# Substitutions in an antibody Fv directed at an ArsR-type helix-turn-helix protein

The binder covered a largely helical surface of a bacterial HTH arsR-type domain-containing protein, where a mostly nonpolar patch lay between charged side chains. No experimental measurements were used, and all structures and binding effects were computational predictions.

Target sequence: MDSSHAVRALSALSQETRLAVFRLLVRAGSEGLAAGRIAEALGVALPTLSFHLKELAQAGLVTSRAQSRFVIYTADYDQMSALLGFLTENCCRGIAAADPATDACCEPVGACEGTPS

Starting Fv: VH: DVQLQESGPSLVKPSQTLSLTCSVTGDSITDDYWSWIRKFPGNRLEYMGFVSFSGKTNYNPSLKSRISITRDTSKNQYYLDLNSVTTEDTATYYCANQSLDYWGQGTLVTVSA VL: DIVLTQSPATLSVTPGNSVSLSCRASQSVEKFLHWYQQKSHESPRLLIKYANELESGIPSRFSGSGSGTDFTLSINSVETEDFGMYFCQQVKELPLTFGGGTKLEIK

Backbone model:
Amino acid sequence: MDSSHAVRALSALSQETRLAVFRLLVRAGSEGLAAGRIAEALGVALPTLSFHLKELAQAGLVTSRAQSRFVIYTADYDQMSALLGFLTENCCRGIAAADPATDACCEPVGACEGTPS
Amino acid sequence: DVQLQESGPSLVKPSQTLSLTCSVTGDSITDDYWSWIRKFPGNRLEYMGFVSFSGKTNYNPSLKSRISITRDTSKNQYYLDLNSVTTEDTATYYCANQSLDYWGQGTLVTVSA
Amino acid sequence: DIVLTQSPATLSVTPGNSVSLSCRASQSVEKFLHWYQQKSHESPRLLIKYANELESGIPSRFSGSGSGTDFTLSINSVETEDFGMYFCQQVKELPLTFGGGTKLEIK
Repeated sequence: MDSSHAVRALSALSQETRLAVFRLLVRAGSEGLAAGRIAEALGVALPTLSFHLKELAQAGLVTSRAQSRFVIYTADYDQMSALLGFLTENCCRGIAAADPATDACCEPVGACEGTPS
Repeated sequence: DVQLQESGPSLVKPSQTLSLTCSVTGDSITDDYWSWIRKFPGNRLEYMGFVSFSGKTNYNPSLKSRISITRDTSKNQYYLDLNSVTTEDTATYYCANQSLDYWGQGTLVTVSA
Repeated sequence: DIVLTQSPATLSVTPGNSVSLSCRASQSVEKFLHWYQQKSHESPRLLIKYANELESGIPSRFSGSGSGTDFTLSINSVETEDFGMYFCQQVKELPLTFGGGTKLEIK
């Protein structure tokens, strides 16, 4: 995931309803939820929810599938993992304690990737 | 191809309960939210409330003590009960789904002695 | 409740001319505003959703604009079939509410 993708994902999550929707879908797992069930759980008008689901899908944070006449929404776990990975990929806990301009602290072989040092 | 049709009495006396039925075809009512809207003489529209796919309801606060929306999934119907009506409840009543892209034809209910 | 005020109440227009209808909300509804047309003896028909998204099957002479509290429905080159009532609706929060309507009539 590059920086521009991360910014789009974070921008989509920087709204109270969209954040609540995303967290609910993460808990729902791969089975997902129909828009109506999400709206009921969050107390949000269905047309407003439908708009927010579109925003989340355009940011790559949710996906949808047809099931009968329903559209079922799920959190995109690969995109969620990629975003978390991007935010934490530099595992230096004190970048000022190491050289902030180099790989010497942040990416020592074996320190952050589980390779024995 | 969802179709909605209202049915019920066209005349109700004051203080009685107005009861309407919406028959839904082309889809299961367990798959959407189902609403009642009314249009008064003079063309004012009022969103009355809905019943969700799980049977939970949300009512316009102006009607909260008088309104009940229920459903019968075996008949694929949902219902409006409006208690203690007055002549001010005279209106055309519509059933519709939550997104309001499917509407019934509407039924005029007159409240008169 | 969010109150929607539509103006004018009645708008007379000669077919071929363009018109704009106003809807003002008592508080911000962001872009969560829909427009409906209702002709005599018909059910309301959805025209515009989310302030500016034209519904499928609606002629391109219809357009919507605005956000927050001020919204406009525009009809470019009004046709005789366009006469009737026009309503705005906010879908930001419950209870959902409608404006009082604008009657578009032939001049």

Residues were numbered sequentially along each chain, without an antibody numbering scheme. Binder residues carry the label VH or VL, and unlabelled residues belong to the target. In the starting model, VH lay against G36, R37, E40 and R69, VL covered T48, F51, H52 and K54, and the chains met over A45, L46 and P47. Each variant was made from the best design so far, termed the parent sequence.

## VH S99Y

The binder was altered by VH S99Y, and its predicted grip on the target tightened. The CDR-H3 serine had made no persistent contact, whereas tyrosine rested against L46 and P47 and hydrogen-bonded to S50. A longer side chain probably helped by reaching surface that serine could not. The substitution was carried forward.

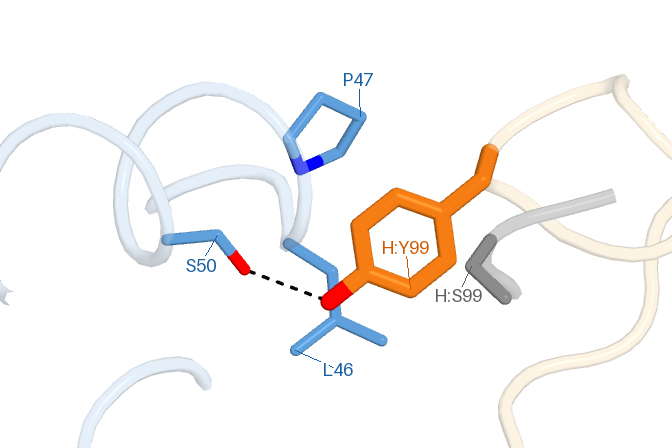
VH S99Y beside L46, P47 and S50, with the old side chain in gray, the new one in orange and target residues in blue. In every panel, a dashed line is a polar contact in that particular model; the discussion ignores those that don't recur across predictions.

## VH D27E and VL E30L

The variant with VH D27E and VL E30L was expected to bind more weakly than the parent sequence. Although it kept the charge, lengthening the CDR-H1 acid removed its salt bridge to R69. In CDR-L1, leucine lost the glutamate's marginal contact with Q15. Either loss could have contributed, and neither substitution was kept.

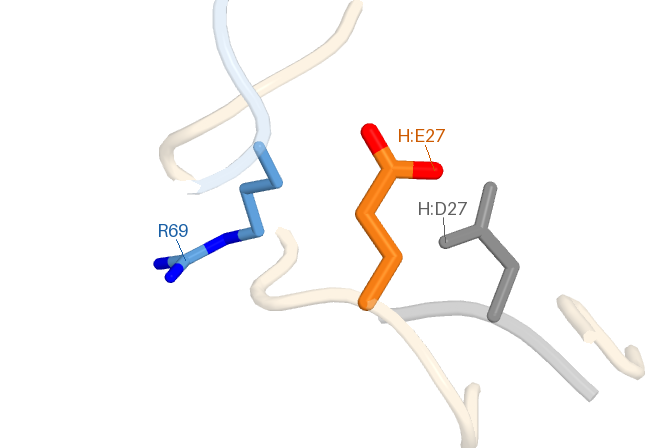
VH D27E and target residue R69.

## VL F32L/V91A

With VL F32L/V91A, the Fv was predicted to bind more tightly. Leucine in CDR-L1 retained the phenylalanine's contacts with T48 and F51 but not H52. Alanine in CDR-L3 gave up packing against P47 and kept the backbone hydrogen bond to T48. Lost contacts did not explain the gain, although smaller side chains may have eased crowding. Both substitutions were retained.

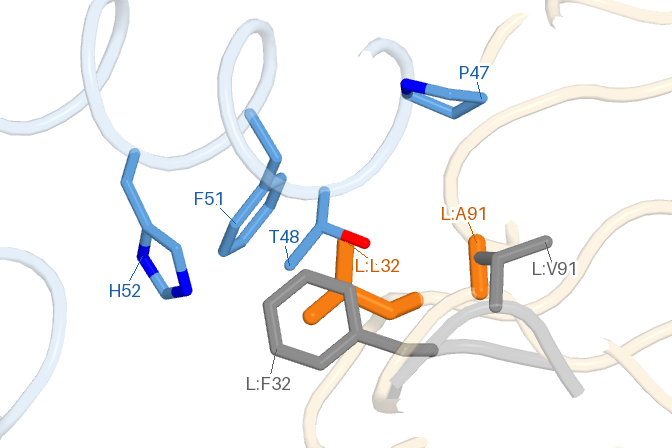
VL F32L/V91A with P47, T48, F51 and H52.

## VL K31R/L96R

After VL K31R/L96R, the binder showed a large loss in computed affinity. VL K31 had lain against F51, and VL L96 in CDR-L3 had grazed A45. The variant could not be placed reliably on the target, so its contacts were unknown. A bulky, charged group near the nonpolar A45 was one plausible cause. The pair was discarded.

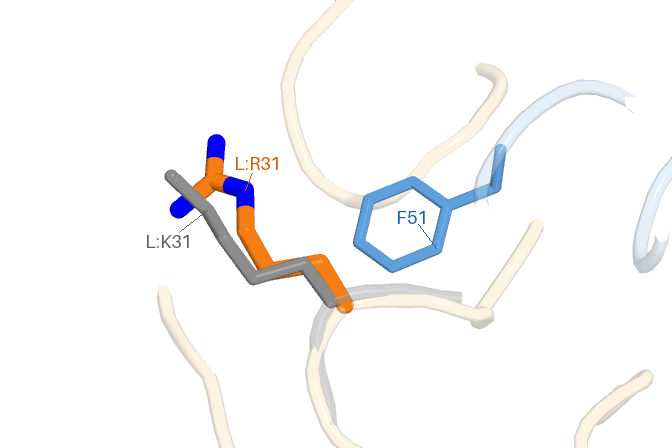
VL K31R and target residue F51.

## VH D32N/S52T

With the parent sequence as the baseline, VH D32N/S52T raised predicted affinity. Asparagine in CDR-H1 brushed L46 as aspartate had, and threonine in CDR-H2 preserved the hydrogen bond to E40, while VL L94 lost its packing against A45. These contacts left the gain unexplained, though removing a charge near L46 or steadying the hydroxyl near E40 might have helped. Both substitutions were carried forward.

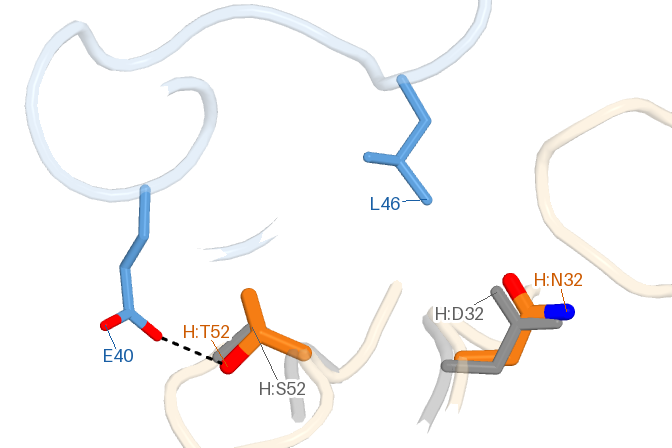
VH D32N/S52T with E40 and L46.

## VL K92A/L96F

Versus the parent sequence, VL K92A/L96F was modelled as an about equally good binder. Phenylalanine in CDR-L3 packed against A45 and P47, where leucine had only grazed A45, and alanine kept the lysine's slight contact with T48 but not Q15. VL E30 exchanged a hydrogen bond to Q15 for an R18 salt bridge and contact with F51. VH S54 gained a backbone hydrogen bond to E40, while VH Y33 stopped packing against G36. Gains and losses may have cancelled, and the parent sequence stood.

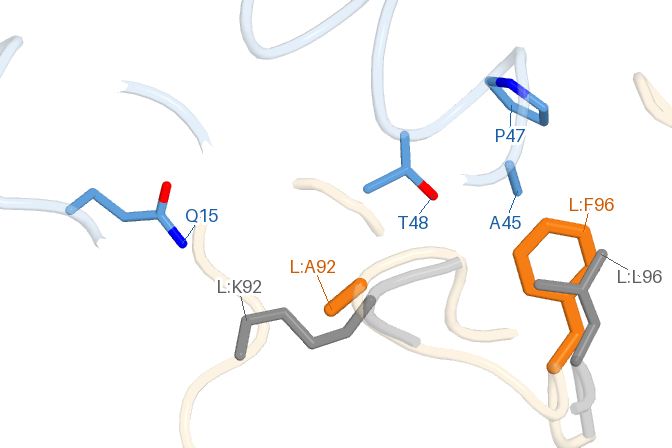
VL K92A/L96F with Q15, A45, P47 and T48.

## VH Q98N and VL V29I/K92A/L96F

Introducing VH Q98N and VL V29I/K92A/L96F tightened the binder's predicted hold. The shorter CDR-H3 amide kept its hydrogen bond to the L46 backbone, and its packing shifted from A45 and P47 to L46. VL F96 again covered A45 and P47, and VH F50 now met A45. VL E30 again traded Q15 for R18 and F51, while VL L32 lost its packing against T48.

Because VL K92A/L96F alone had been neutral, the gain appeared to need VH Q98N, VL V29I or both. VL position 29 had no lasting contact before or after, making the asparagine the likelier, though unproven, contributor. All four substitutions were retained.

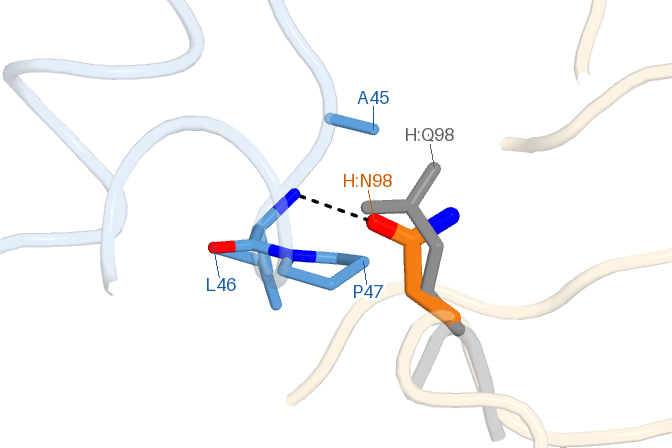
VH Q98N with A45, L46 and P47.

## VH N98F and VL Y50F

The variant with VH N98F and VL Y50F was expected to bind far more weakly than the parent sequence. Each substitution removed a group that had hydrogen-bonded to the target backbone: the CDR-H3 amide at L46 and the CDR-L2 hydroxyl at P47. Leaving that backbone without partners may have been costly, but no dependable complex was obtained to confirm it. Neither change was kept.

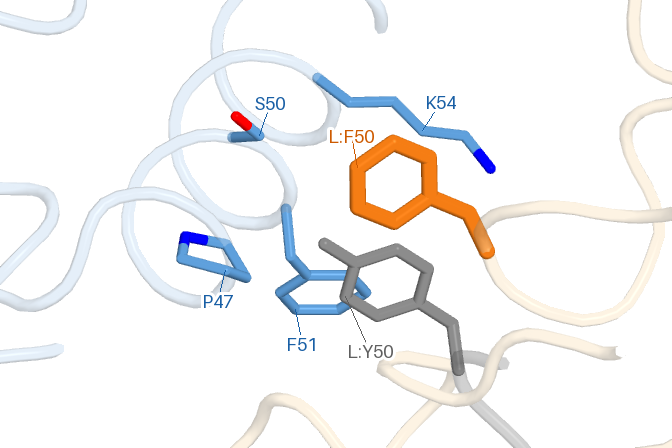
VL Y50F with P47, S50, F51 and K54.

## VH D31Q/S54D/N98Y and VL F96M

With VH D31Q/S54D/N98Y and VL F96M, the Fv was predicted to bind much more loosely. The original residues had supplied, respectively, the R69 salt bridge, hydrogen bonds to E40, a hydrogen bond to L46, and packing over A45 and P47. The new binding geometry was uncertain. An acid facing E40 and a large ring replacing a compact amide were both plausible liabilities. The variant was dropped.

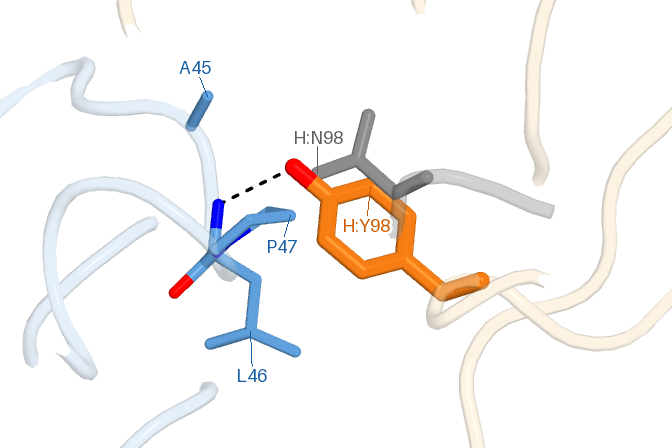
VH N98Y with A45, L46 and P47.

## VH Y99T and VL L32A/A92G/E93G

After VH Y99T and VL L32A/A92G/E93G, computed affinity fell sharply. VH Y99 had engaged L46, P47 and S50, and VL L32 had met F51, whereas VL A92 and VL E93 had made little or no contact. No reliable arrangement emerged for the variant. Shorter side chains may have weakened packing, and adjacent glycines may have made CDR-L3 too flexible. The parent sequence was kept.

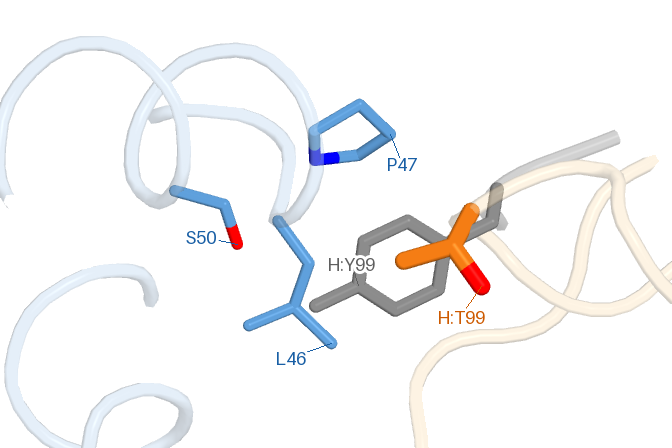
VH Y99T with L46, P47 and S50.

## VL E30L/A91S/A92N/F96Y

Relative to the parent sequence, VL E30L/A91S/A92N/F96Y lowered predicted affinity. Leucine still lay against F51 but could not form the glutamate's salt bridge with R18. The CDR-L3 replacements preserved their predecessors' contacts, and serine added packing against P47. The missing charge pair was the most visible explanation, although it was not tested alone. The set was not adopted.

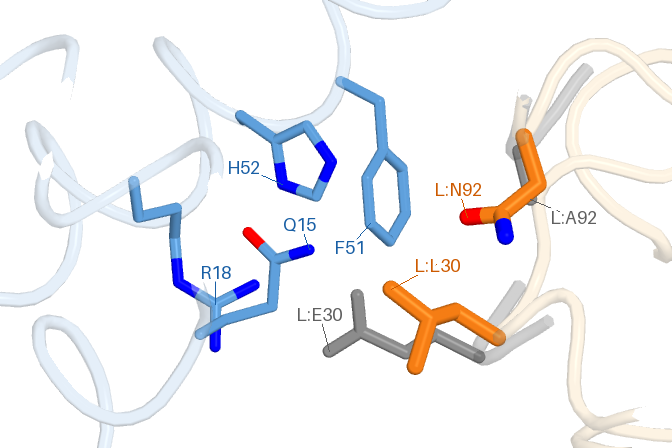
VL E30L/A92N with Q15, R18, F51 and H52.

## VH D31E/N32T/F50A and VL A91G

Versus the parent sequence, the variant with VH D31E/N32T/F50A and VL A91G was modelled as a much weaker binder. VH E31 kept the R69 salt bridge, VH T32 still brushed L46, and VL G91 kept the backbone bond to T48. However, VH A50 no longer reached A45, and VH Y33 and VH Y99 lost packing against G36 and L46, respectively. VH N98 also lost its hydrogen bond to L46. The centre of the interface seemed to have loosened despite new packing at E40 and T48, and the variant was discarded.

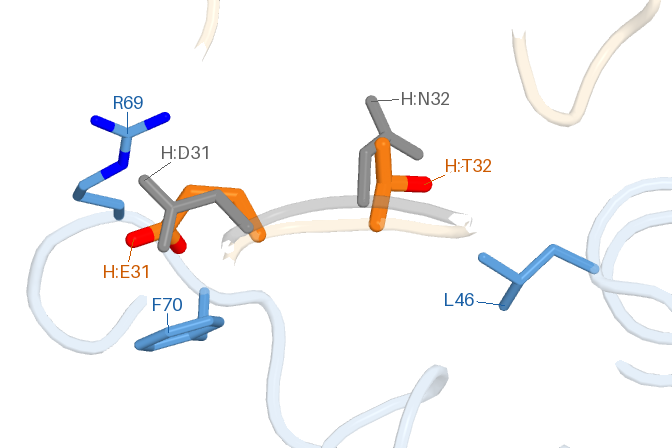
VH D31E/N32T with L46, R69 and F70.

## VL Y50L/L94Y

The binder was altered by VL Y50L/L94Y, and its predicted grip loosened greatly. Leucine in CDR-L2 still met F51 but lost both the packing and the backbone hydrogen bond at P47. Tyrosine in CDR-L3 did not retain the leucine's contact with V44, and VH Y33 stopped packing against G36. This second large loss on replacing VL Y50 suggested that its hydroxyl mattered, although neither variant isolated it. The pair was rejected.

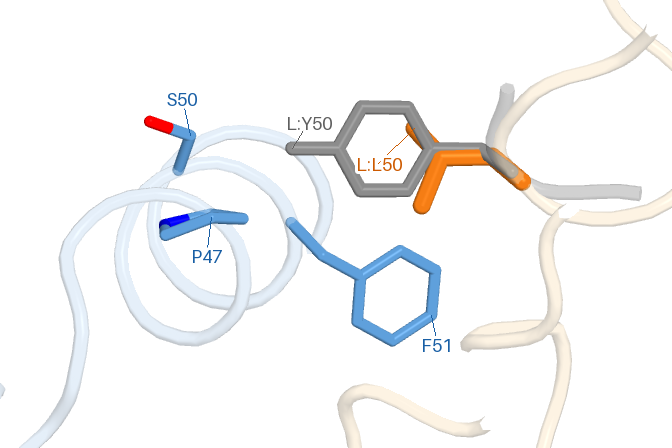
VL Y50L with P47, S50 and F51.

## VH Y33F/F53M

The VH Y33F/F53M variant was expected to bind about as tightly as the parent sequence. Phenylalanine in CDR-H1 lost the tyrosine's hydrogen bonds to the G36 and E40 backbone but packed against G36, A39, E40 and L46. Methionine in CDR-H2 kept G36, released R37 and made a backbone hydrogen bond to E40. The new contacts may have offset the losses. The parent sequence was unchanged.

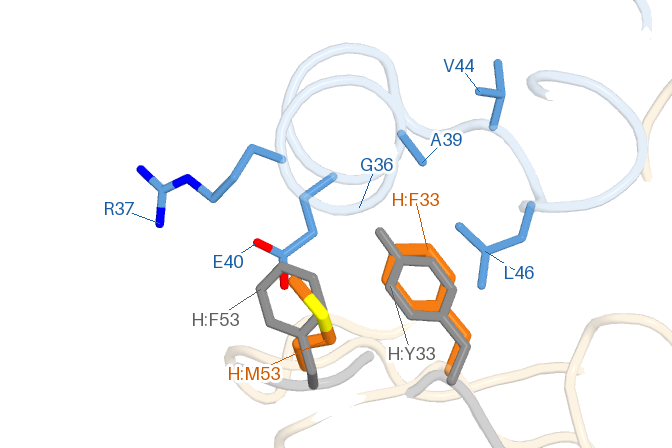
VH Y33F/F53M with G36, R37, A39, E40, V44 and L46.

## VL L32A

With VL L32A alone, the Fv was predicted to bind more loosely. Alanine still contacted F51, so no lost partner accounted for the result. A methyl group presumably buried less of the aromatic ring than leucine had. Leucine was retained.

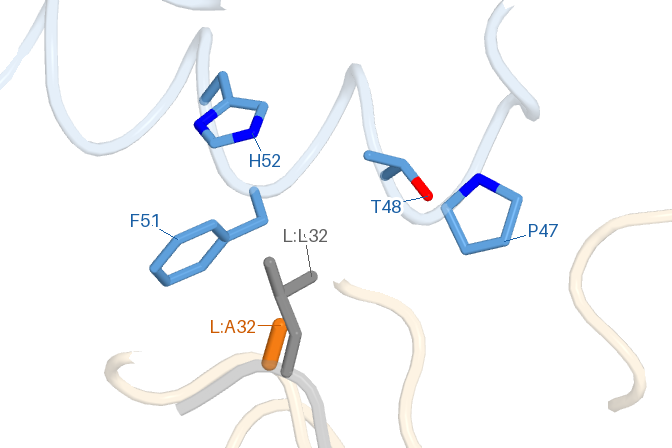
VL L32A with P47, T48, F51 and H52.

## VH Y99Q

After VH Y99Q, computed affinity was roughly on a par with that of the parent sequence. Glutamine only skimmed L46 and P47 and lacked the hydrogen bond to S50. Neither the ring nor that bond therefore appeared essential in this background, and greater reach than serine may have sufficed. Tyrosine stayed in place.

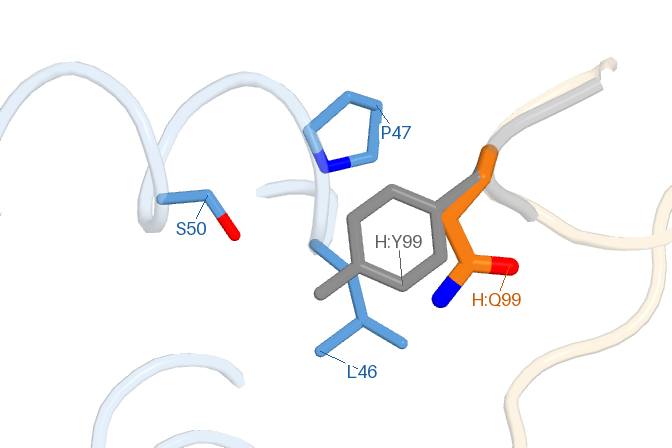
VH Y99Q with L46, P47 and S50.

## VL E53H

With the parent sequence as the baseline, VL E53H left predicted affinity about level. The CDR-L2 glutamate's salt bridge to K54 gave way to a glancing histidine contact. This peripheral charge pair probably contributed little, as is common where water competes for both partners. The substitution was not carried forward.

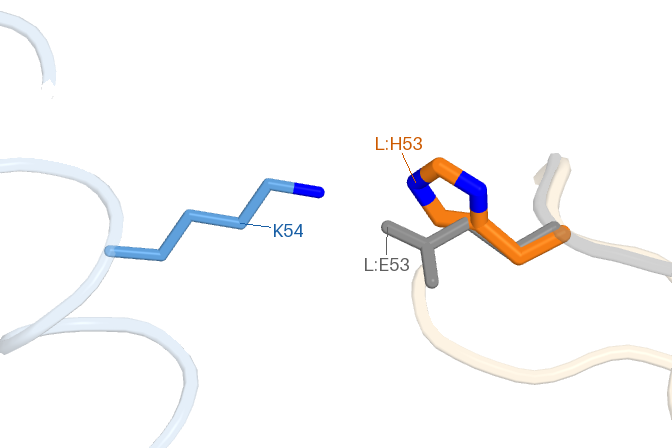
VL E53H and target residue K54.

## VL E30G/L32Y

Versus the parent sequence, VL E30G/L32Y was modelled as the weaker binder. Glycine lost the R18 salt bridge and the contact with F51. Tyrosine extended beyond F51 to T48 and H52 and hydrogen-bonded to the latter, while VH Y99 lost its bond to S50. The added contacts may have failed to compensate for the glutamate, or the ring may have crowded the site. Neither substitution was kept.

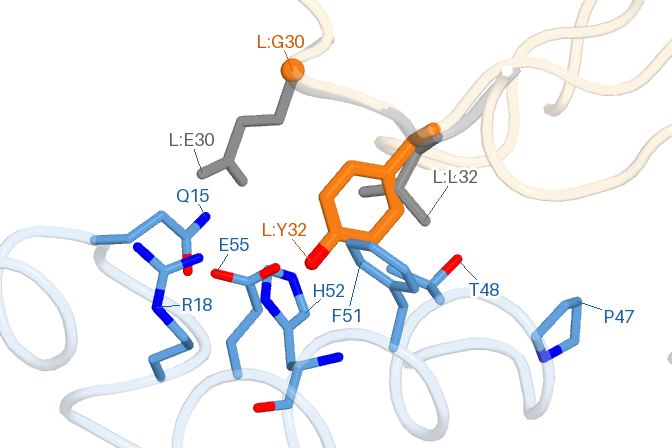
VL E30G/L32Y with Q15, R18, P47, T48, F51, H52 and E55.

## Final design and preferences of the target

The best design carried VH D32N/S52T/Q98N/S99Y and VL V29I/F32L/V91A/K92A/L96F. It was predicted to bind far better than the starting Fv, and its interface was modelled with confidence.

Final Fv: VH: DVQLQESGPSLVKPSQTLSLTCSVTGDSITDNYWSWIRKFPGNRLEYMGFVTFSGKTNYNPSLKSRISITRDTSKNQYYLDLNSVTTEDTATYYCANNYLDYWGQGTLVTVSA VL: DIVLTQSPATLSVTPGNSVSLSCRASQSIEKLLHWYQQKSHESPRLLIKYANELESGIPSRFSGSGSGTDFTLSINSVETEDFGMYFCQQAAELPFTFGGGTKLEIK

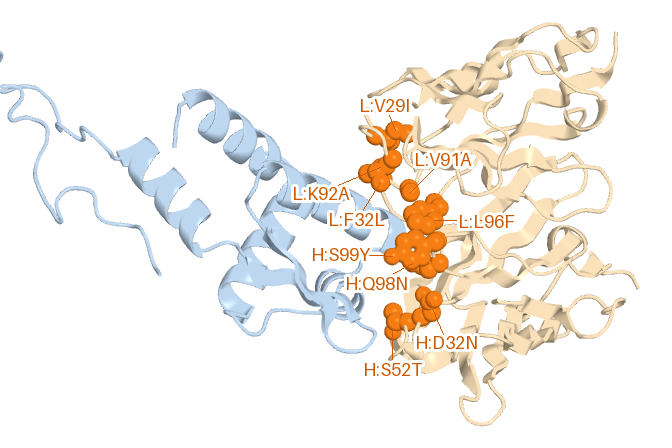
The final complex, with the target in pale blue, the binder in pale orange and side chains that differ from the start as orange spheres.

The predictions favored close packing around A45, L46 and P47, together with hydrogen bonds to the target backbone there. A compact amide at VH 98 and tyrosine at VL 50 supplied those bonds, while phenylalanines at VH 50 and VL 96 covered the nonpolar surface. These roles were inferred from combined substitutions. Single substitutions supported a long side chain at VH 99, either tyrosine or glutamine, and leucine over alanine at VL 32 beside F51.

Around this centre, the favored design placed an acid at VL 30 opposite R18, small hydroxyl residues at VH 52 and VH 54 opposite E40, an acid at VH 31 opposite R69, and alanine at VL 91 beside T48. The K54 salt bridge appeared dispensable, as did the VH Y33 hydroxyl when VH F53M accompanied its removal.

The predictions disfavored variants that put an aromatic ring at VH 98 or arginine at VL 96, replaced VL Y50 or VL E30, truncated VH F50, or introduced glycines into CDR-L3, although each of these came with other changes. Added contacts did not reliably improve predicted binding, and matching side-chain size to the available space appeared to matter more.